Editing a nanobody against a YqaJ recombinase family protein

The target, a YqaJ viral recombinase family protein from Halomonadaceae, or possibly one domain of it: MGIILNHNVGYSPDSLVGINGLLEIKTKLPKFLIEVLLKGKIPEEHIPQCQGGLWVSEREWIDFVSFWPGMPLFIQRAYRDEVMIRTIADRVEAFHEEME

The starting binder, a nanobody: QVQLVESGGGSVQAGGSLRLSCVASGDTSSIIVMGWFRQAPGKEREGVAALILSVGLTYYADSVKGRFTVSLDNAKNTVYLQMNSLKPEDTALYYCAALDSRGGTVTRPEDYAYWGQGTQVTVSA

In silico complex, binder last:
Amino acid sequence: MGIILNHNVGYSPDSLVGINGLLEIKTKLPKFLIEVLLKGKIPEEHIPQCQGGLWVSEREWIDFVSFWPGMPLFIQRAYRDEVMIRTIADRVEAFHEEME
Amino acid sequence: QVQLVESGGGSVQAGGSLRLSCVASGDTSSIIVMGWFRQAPGKEREGVAALILSVGLTYYADSVKGRFTVSLDNAKNTVYLQMNSLKPEDTALYYCAALDSRGGTVTRPEDYAYWGQGTQVTVSA
């Protein structure tokens, strides 16, 4: 999948899904995948990437998949969090202004 | 609200084939995985196969890999489980289930929001 350029940032999803969705697959070593399966939610360290991708792509949702061969899959659909997206956008704007 | 209705169960001799169907109706817009589970008498319900709807990724339990195939007919809102080379140990009540956007592990029954009534598969030696 190519890069999406918007809002002076780029984003490269693992796949576009229809007209409204994105896909992100994270391969995780068994120890870390077990942690995701036990917590039952998208890991905190990946949430900004998911929301940033939704912001740049202007899409509605992203399917986050954690995977390792031979182990059960974890999946969760995340929708736009407009508060977090606004925070991301403000920080990107502030950064660009500082560099100029 | 989602309703799931299974069909296609029955009796067959070992080595035979059956195809299960699961028709989904209602508001399916939040469904992200369709799964097949089975429960034999005295055993826990176990995940057999799953299909991630957005990308067509599949999961199969080791005991059925190469023999079972899950597939989707979008036009009919129907998920199939093609079961080939059936063995007596495949005898169980088979359930269709749907996992919604809240997510989870595709083999974990507790994570699925909607369930069908089950269809019996009996494989004789």
């Amino acid at each position: 999948m190519g890069i999406i350029l918007n809002h002076n940032v780029g984003y490269s999803p693992d796949s576009l899904v229809g007209i409204n969705g994105l896909l992100e697959i994270k391969t995780k070593l068994p120890k870390f995948l077990i942690e995701v399966l036990l917590k039952g939610k998208i890991p905190e360290e990946h949430i900004p990437q998911c929301q940033g991708g939704l912001w740049v792509s202007e899409r509605e949702w992203i399917d986050f998949v954690s995977f390792w061969p031979g182990m059960p899959l974890f999946i969760q659909r995340a929708y736009r969090d407009e508060v977090m997206i606004r925070t991301i956008a403000d920080r990107v704007e502030a950064f660009h202004e500082e560099m100029e | 609200q989602v309703q799931l209705v299974e069909s296609g169960g029955g009796s067959v001799q070992a080595g035979g084939s059956l195809r299960l169907s699961c028709v989904a109706s209602g508001d399916t817009s939040s469904i992200i995985v369709m799964g097949w589970f089975r429960q034999a008498p005295g055993k826990e319900r176990e995940g057999v196969a799953a299909l991630i709807l957005s990308v067509g990724l599949t999961y199969y339990a080791d005991s059925v890999k190469g023999r079972f195939t899950v597939s989707l007919d979008n036009a009919k809102n129907t998920v199939y489980l093609q079961m080939n080379s059936l063995k007596p140990e495949d005898t169980a009540l088979y359930y269709c289930a749907a996992l919604d956007s809240r997510g989870g592990t595709v083999t974990r029954p507790e994570d699925y929001a909607y369930w069908g009534q089950g269809t019996q598969v009996t494989v004789s030696a």

The site centres on a target strand running from Leu73 to Tyr79, with Pro72 in the preceding loop, Leu37 on a helix, and Leu23 and Asp63 on nearby strands. The binder's CDR3 pairs with the central strand through backbone hydrogen bonds, while CDR1 and CDR2 add side-chain contacts. Numbering is sequential along each chain, with no antibody scheme applied.

Every structure and outcome here is a computer prediction, and none is a laboratory measurement. Each trial edits the binder and is compared with the running best, which is initially the starting design.

Trial 1. Binder Thr105, in CDR3, rests against target Leu37 and Pro72. What is the verdict on Thr105→Tyr? Result: Predicted to be detrimental. Tyrosine keeps both contacts, reaches target Val36 and Phe74, and hydrogen-bonds to the backbone of Val36 and Leu37. These added contacts do not explain the decline.

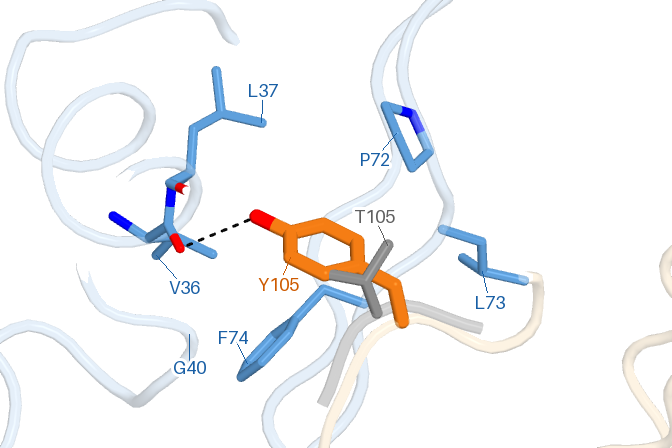
Thr105→Tyr beside target Val36, Leu37, Pro72 and Phe74, with the old side chain gray, the new one orange and target residues blue. Dashes in these pictures mark polar contacts in a single prediction; some don't hold up in repeat predictions, and the text doesn't count them.

Trial 2. Binder Gly103, in CDR3, only grazes target Ile75 and Gln76. Would Gly103→Ser be considered an affinity-maturing change? Result: No, it sharply erodes predicted affinity. The binder can no longer be placed reliably. The loop may need a backbone shape that glycine adopts easily, or may lack room for a side chain.

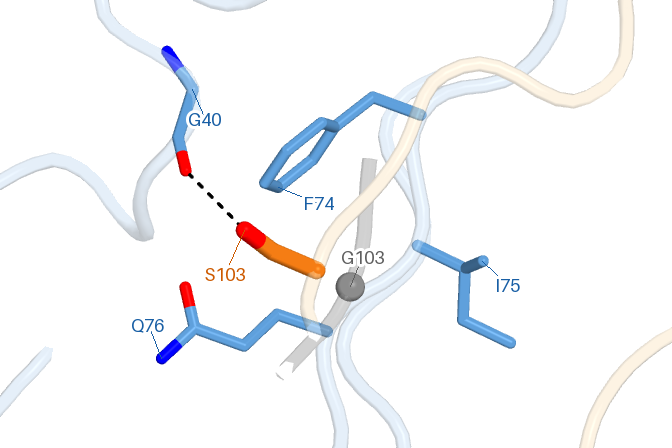
Gly103→Ser near target Phe74, Ile75 and Gln76.

Trial 3. Binder Ser101, in CDR3, contacts target Arg77 and Tyr79 and shares a backbone hydrogen bond with Arg77. Would the Ser101→Asp variant outcompete the running best? Result: No, it is predicted to lose. Aspartate keeps both contacts and hydrogen-bonds to Tyr79, and binder Ile52 reaches target Val65, but the backbone bond disappears. That pairing seems to matter more than placing an acid near arginine.

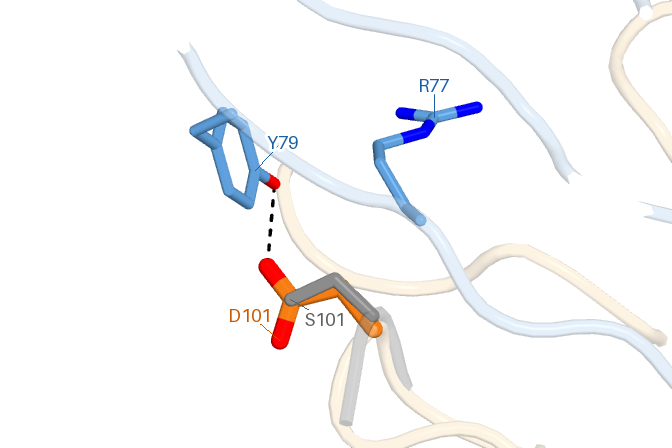
Ser101→Asp with target Arg77 and Tyr79.

Trial 4. Binder Arg102 has a backbone hydrogen bond with target Gln76, which neighbouring Gly103 lightly brushes. Does Arg102→Leu/Gly103→Phe hurt or help binding? Result: It hurts predicted binding badly. No dependable arrangement of the complex emerges. Losing glycine could be enough, given trial 2, so leucine's effect is unknown.

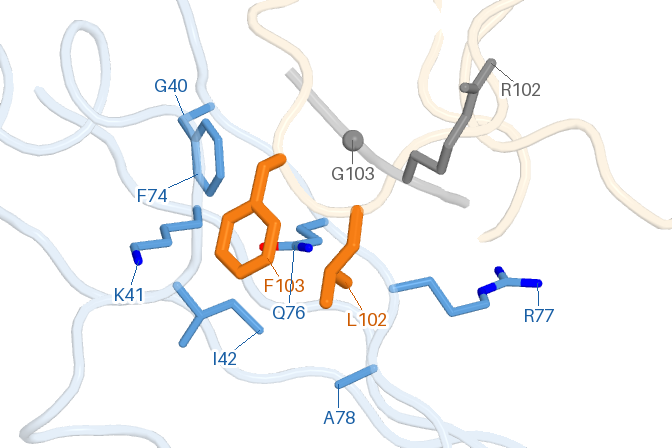
Arg102→Leu/Gly103→Phe overlaid on the earlier design's pose, near target Phe74, Gln76 and Arg77.

Trial 5. Binder Leu57, in CDR2, has no consistent partner, while Thr105 touches target Leu37 and Pro72. What is the verdict on Leu57→Met/Thr105→Arg? Result: Detrimental in the model. Methionine skims target Ile25, Val65 and Leu73. Arginine stays against Leu37 and hydrogen-bonds to its backbone, but leaves Pro72. A long, charged side chain may suit this nonpolar patch poorly, though either edit could be responsible.

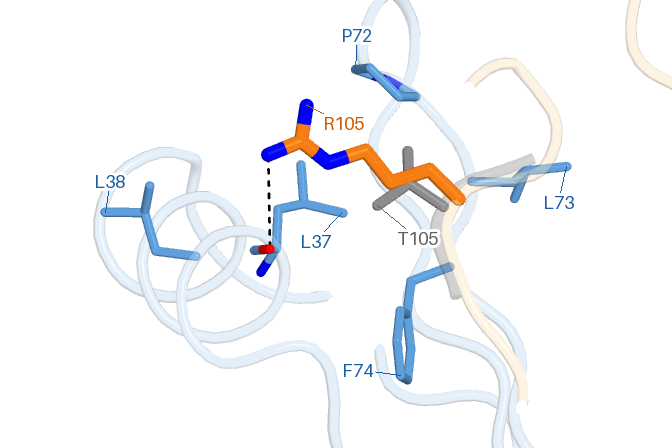
Thr105→Arg near target Leu37 and Pro72.

Trial 6. Binder Ser29, in CDR1, grazes target Arg77, and Ser54, in CDR2, touches target Trp61 and hydrogen-bonds to Asp63. Would Ser29→Gln/Ser54→Tyr count as affinity maturation? Result: No, computed affinity falls. Glutamine finds no stable partner. Tyrosine keeps the Asp63 bond and trades Trp61 for Val17 and Leu23, while binder Tyr59 reaches target Met71 and Pro72. However, binder Ile32 loses target Arg77, and Ser101 loses both its Arg77 backbone bond and its Tyr79 contact. The binder may be tilting away from that end of the strand.

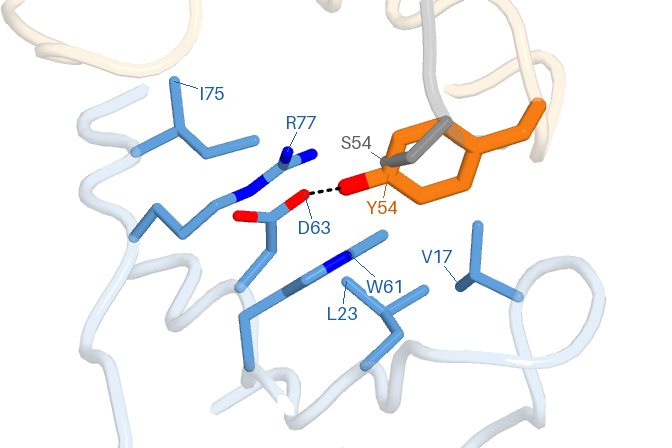
Ser54→Tyr among target Val17, Leu23, Trp61 and Asp63.

Trial 7. Binder Arg102 engages target Gln76 through a backbone hydrogen bond. Would the Arg102→Gln variant outcompete the running best? Result: Plausibly not; they look evenly matched in the prediction. The bond persists, suggesting that arginine's charge is dispensable. The starting design remains the running best.

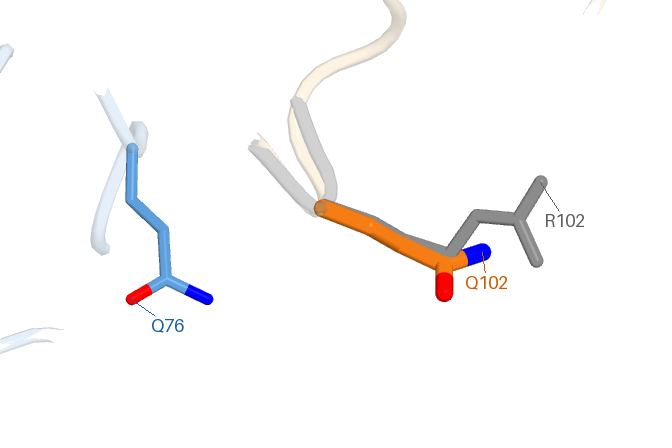
Arg102→Gln beside target Gln76.

Trial 8. Binder Ile32, in CDR1, lies across target Ile75, Gln76 and Arg77, while Ser54 meets target Trp61 and bonds to Asp63. Does Ile32→Glu/Ser54→Gln hurt or help? Result: It hurts modelled binding severely. The binder's position becomes uncertain. Burying a charge against Ile75 could be costly, as could disturbing the Asp63 bond, and the trial cannot separate them.

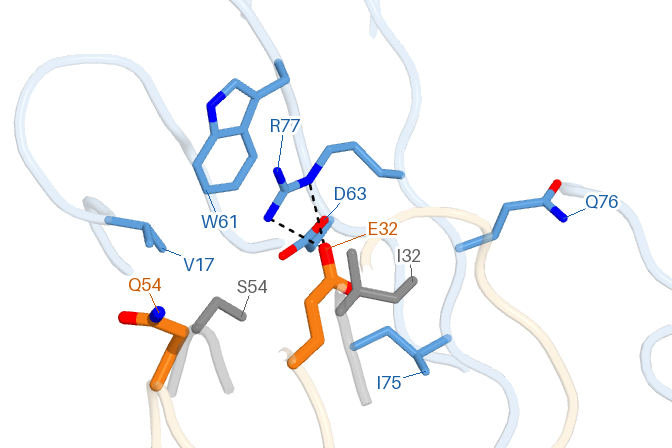
Ile32→Glu/Ser54→Gln near target Trp61, Asp63, Ile75 and Arg77.

Trial 9. Binder Ser101 pairs with the backbone of target Arg77 and touches Tyr79, while Thr105 meets target Leu37 and Pro72. What is the verdict on Ser101→Tyr/Thr105→Asn? Result: Predicted to be beneficial, and both edits are carried forward. Tyrosine preserves the backbone bond and both contacts, and asparagine retains only Leu37. An aromatic ring may cover Arg77 and Tyr79 more fully than serine does, but neither edit is tested alone.

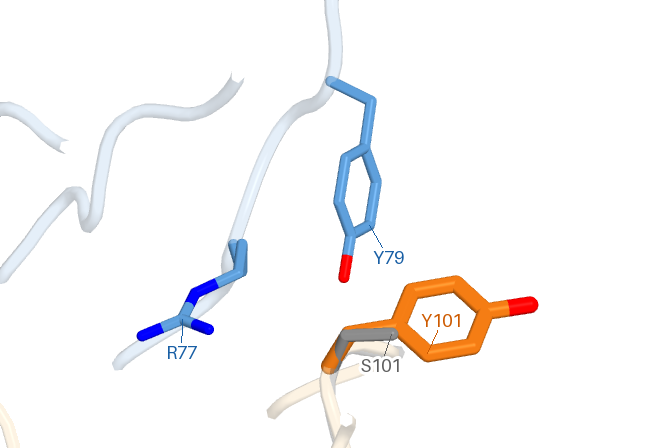
Ser101→Tyr with target Arg77 and Tyr79.

Trial 10. In CDR1, binder Ile32 contacts target Ile75, Gln76 and Arg77, and Val33 also leans on Ile75. Would Ile32→Val/Val33→Ala be an affinity-maturing change? Result: Yes, predicted affinity matures, and the pair joins the running best. Valine keeps Ile75 and Arg77, while alanine only brushes Ile75. Binder Ser29 gains a backbone hydrogen bond with target Arg77, and binder Tyr59 gains target Met71. Together, the smaller side chains may let the binder settle closer.

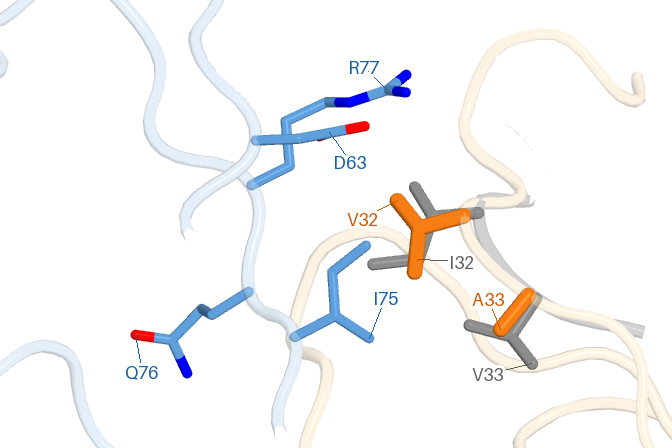
Ile32→Val/Val33→Ala beside target Ile75, Gln76 and Arg77.

Trial 11. Binder Leu57 now rests on target Phe67 and Leu73, and Gly103 still skims target Ile75 and Gln76. Would Leu57→Lys/Gly103→Leu outcompete the running best? Result: No, it is expected to lose by a wide margin. The model finds no trustworthy placement, as with the earlier replacements of Gly103. Lysine beside two hydrophobic residues may add to the cost.

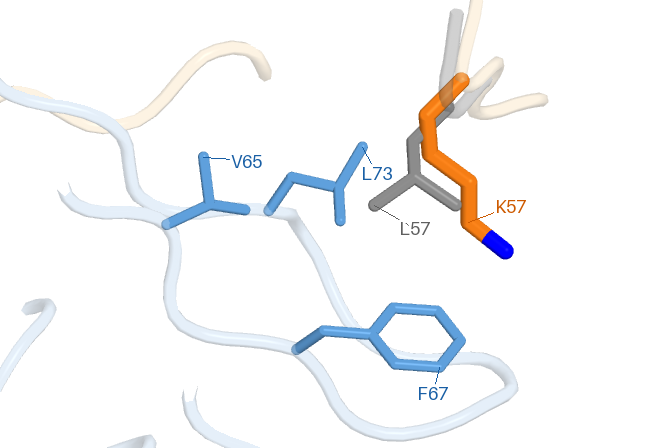
Leu57→Lys overlaid on the earlier design's pose, near target Val65, Phe67 and Leu73.

Trial 12. Binder Asn105 sits against target Leu37. Does Asn105→Ile hurt or help binding? Result: It hurts greatly in the prediction. Isoleucine still touches Leu37, but binder Tyr59 loses target Met71 and Pro72, and binder Arg102 loses its bond with target Gln76. Although a nonpolar group seems a natural partner for leucine, branching close to the backbone may shift CDR3.

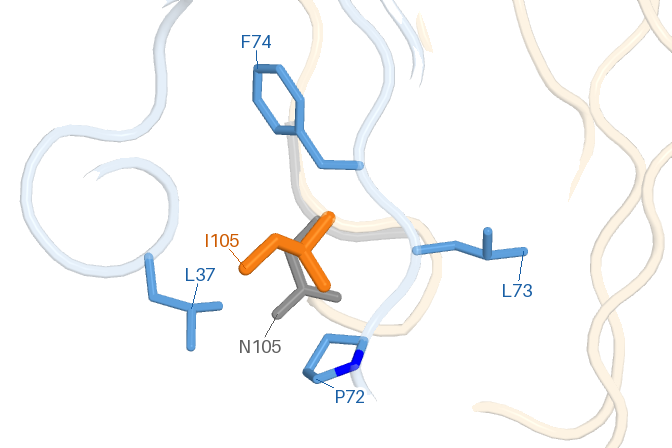
Asn105→Ile near target Leu37 and Pro72.

Trial 13. Binder Ile52, in CDR2, contacts target Val65, Leu73 and Ile75, while Val106, in CDR3, touches Leu73 and pairs with its backbone. What is the verdict on Ile52→Leu/Val106→Pro? Result: Predicted to be strongly detrimental. Both new residues contact Leu73 and Ile75, but the Val65 contact and the backbone bond vanish. Binder Leu57 also loses target Leu73, and Tyr59 loses Met71 and Pro72. Proline has no amide hydrogen to donate, making it the likelier cause, though leucine may contribute.

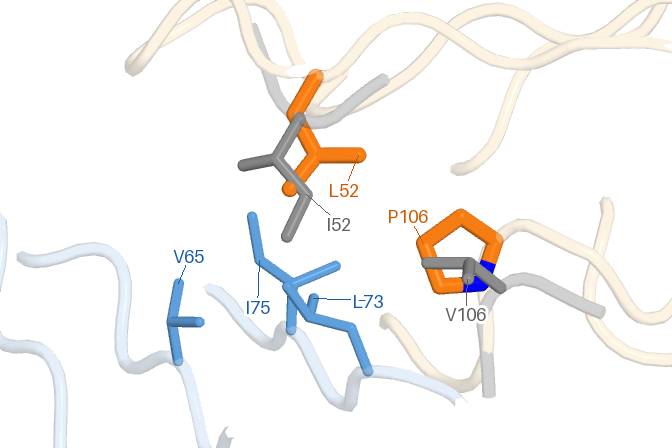
Ile52→Leu/Val106→Pro with target Val65, Leu73 and Ile75.

Trial 14. Binder Tyr101 covers target Arg77 and Tyr79, and Val106 rests on target Leu73, with backbone bonds to Arg77 and Leu73 respectively. Would Tyr101→Asp/Val106→Ile mature affinity? Result: No, it erodes modelled affinity. Isoleucine preserves valine's interactions. Aspartate keeps both neighbours and bonds to Tyr79 but drops the Arg77 backbone bond, and binder Ser29 loses its Arg77 bond too. The echo of trial 3 points toward aspartate, without clearing isoleucine.

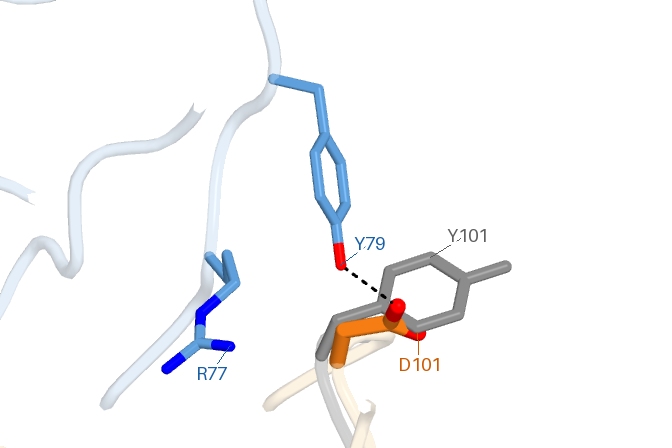
Tyr101→Asp with target Arg77 and Tyr79.

Trial 15. Binder Asn105 touches target Leu37, and Val106 contacts and pairs with target Leu73. Would Asn105→Thr/Val106→Ile outcompete the running best? Result: No, the model expects it to lose. Threonine adds target Pro72, and isoleucine keeps the Leu73 interactions. Yet binder Tyr59 loses Met71 and Pro72, and binder Thr107 also leaves Pro72. Threonine branches like the isoleucine in trial 12 and may shift the loop similarly, although the edit at 106 clouds the comparison.

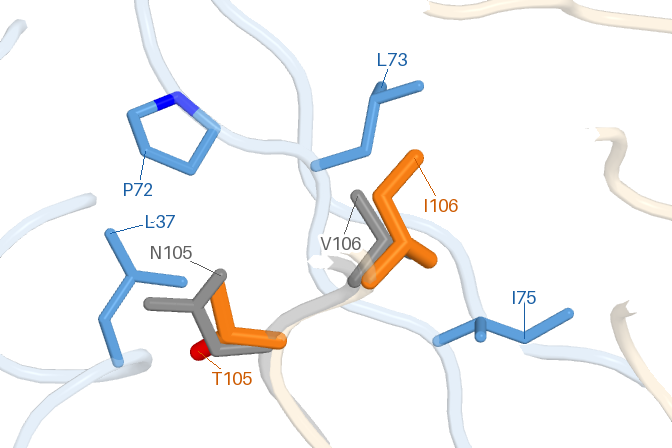
Asn105→Thr/Val106→Ile near target Leu37, Pro72 and Leu73.

Trial 16. Binder Val32 contacts target Ile75 and Arg77, and Asn105 contacts target Leu37. Does Val32→Ile/Asn105→Pro hurt or help? Result: It hurts computed binding. Isoleucine regains target Gln76 and proline adds target Phe74, but binder Ser29 loses its bond with Arg77. Extra bulk may hold CDR1 away, or proline may constrain CDR3 unfavourably.

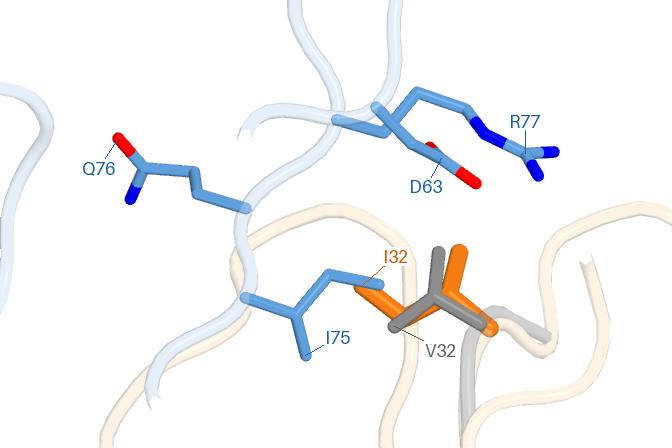
Val32→Ile beside target Ile75, Gln76 and Arg77.

Trial 17. Binder Ile52 lies against target Val65, Leu73 and Ile75. What is the verdict on Ile52→Gly? Result: Beneficial in the prediction, and the edit is kept. Glycine makes only faint contact with Leu73 and Ile75, but binder Val55 gains target Ile25 and Val65, and binder Val106 gains target Pro72. Removing the side chain probably lets neighbouring residues fit the hydrophobic surface more closely.

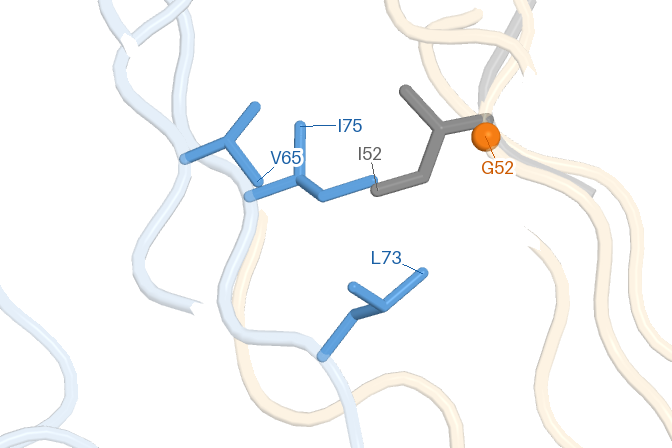
Ile52→Gly near target Val65, Leu73 and Ile75.

Trial 18. Binder Gly52 grazes target Leu73 and Ile75, while Tyr101 covers target Arg77 and Tyr79 and pairs with the Arg77 backbone. Would Gly52→Asp/Tyr101→Phe be an affinity-maturing change? Result: No, predicted affinity drops steeply. The complex has no reliable geometry. A charge facing nonpolar residues seems more disruptive than removing tyrosine's hydroxyl, but the edits are not separated.

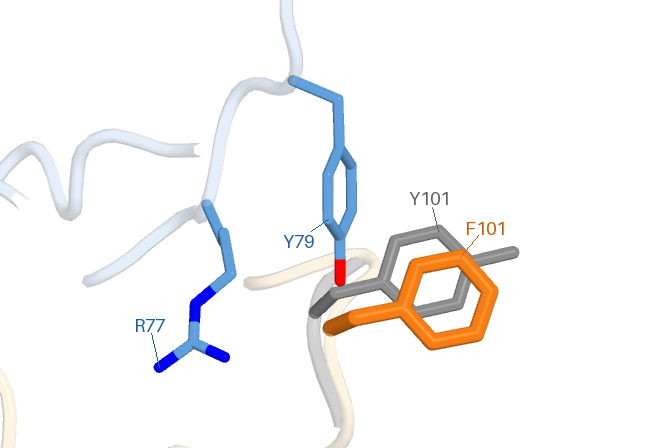
Tyr101→Phe overlaid on the earlier design's pose, with target Arg77 and Tyr79.

The best design overall comes from trial 17 and carries Ile32→Val/Val33→Ala/Ile52→Gly/Ser101→Tyr/Thr105→Asn. It is predicted to bind far better than the start, and its interface is modelled with confidence.

Its sequence: QVQLVESGGGSVQAGGSLRLSCVASGDTSSIVAMGWFRQAPGKEREGVAALGLSVGLTYYADSVKGRFTVSLDNAKNTVYLQMNSLKPEDTALYYCAALDYRGGNVTRPEDYAYWGQGTQVTVSA

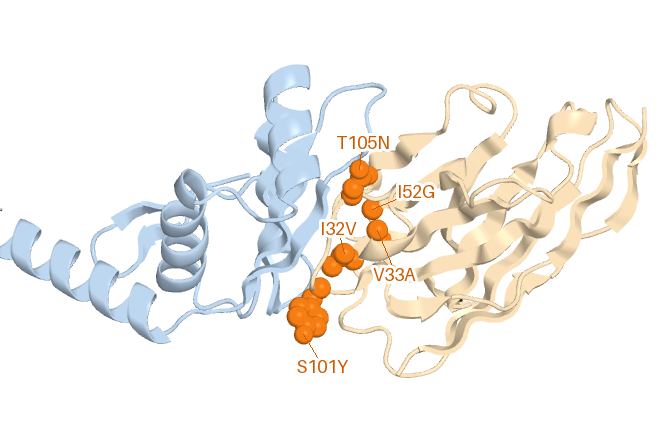
The whole final complex, with the target pale blue, the binder pale orange and side chains that differ from the start as orange spheres.

What does this target want from a binder? The predictions favor a CDR3 that pairs with the exposed strand, with binder positions 101, 104 and 106 bonded to the backbone of target Arg77, Ile75 and Leu73. They favor glycine at 103 and the combination of aromatic Tyr101, over target Arg77 and Tyr79, with Asn105, beside target Leu37. Position 102 accepts arginine or glutamine and keeps its bond with target Gln76.

Around that core, the predictions favor small residues at binder positions 32, 33 and 52. Hydrophobic Val55 and Leu57 cover the target's Leu23, Ile25, Val65, Phe67 and Leu73, while binder Tyr59 and Thr107 meet the loop at target Pro72. Binder Ser54 and Ser29 supply hydrogen bonds to target Asp63 and Arg77.

The predictions disfavor any tested replacement of binder Gly103, aspartate at 101, and tyrosine or isoleucine at 105. Paired edits also suggest avoiding proline at 106 and charges at 32, 52 or 57. Added contacts at an edited position are a poor guide here, and the favored designs keep the backbone pairing intact while leaving the loops room to fit.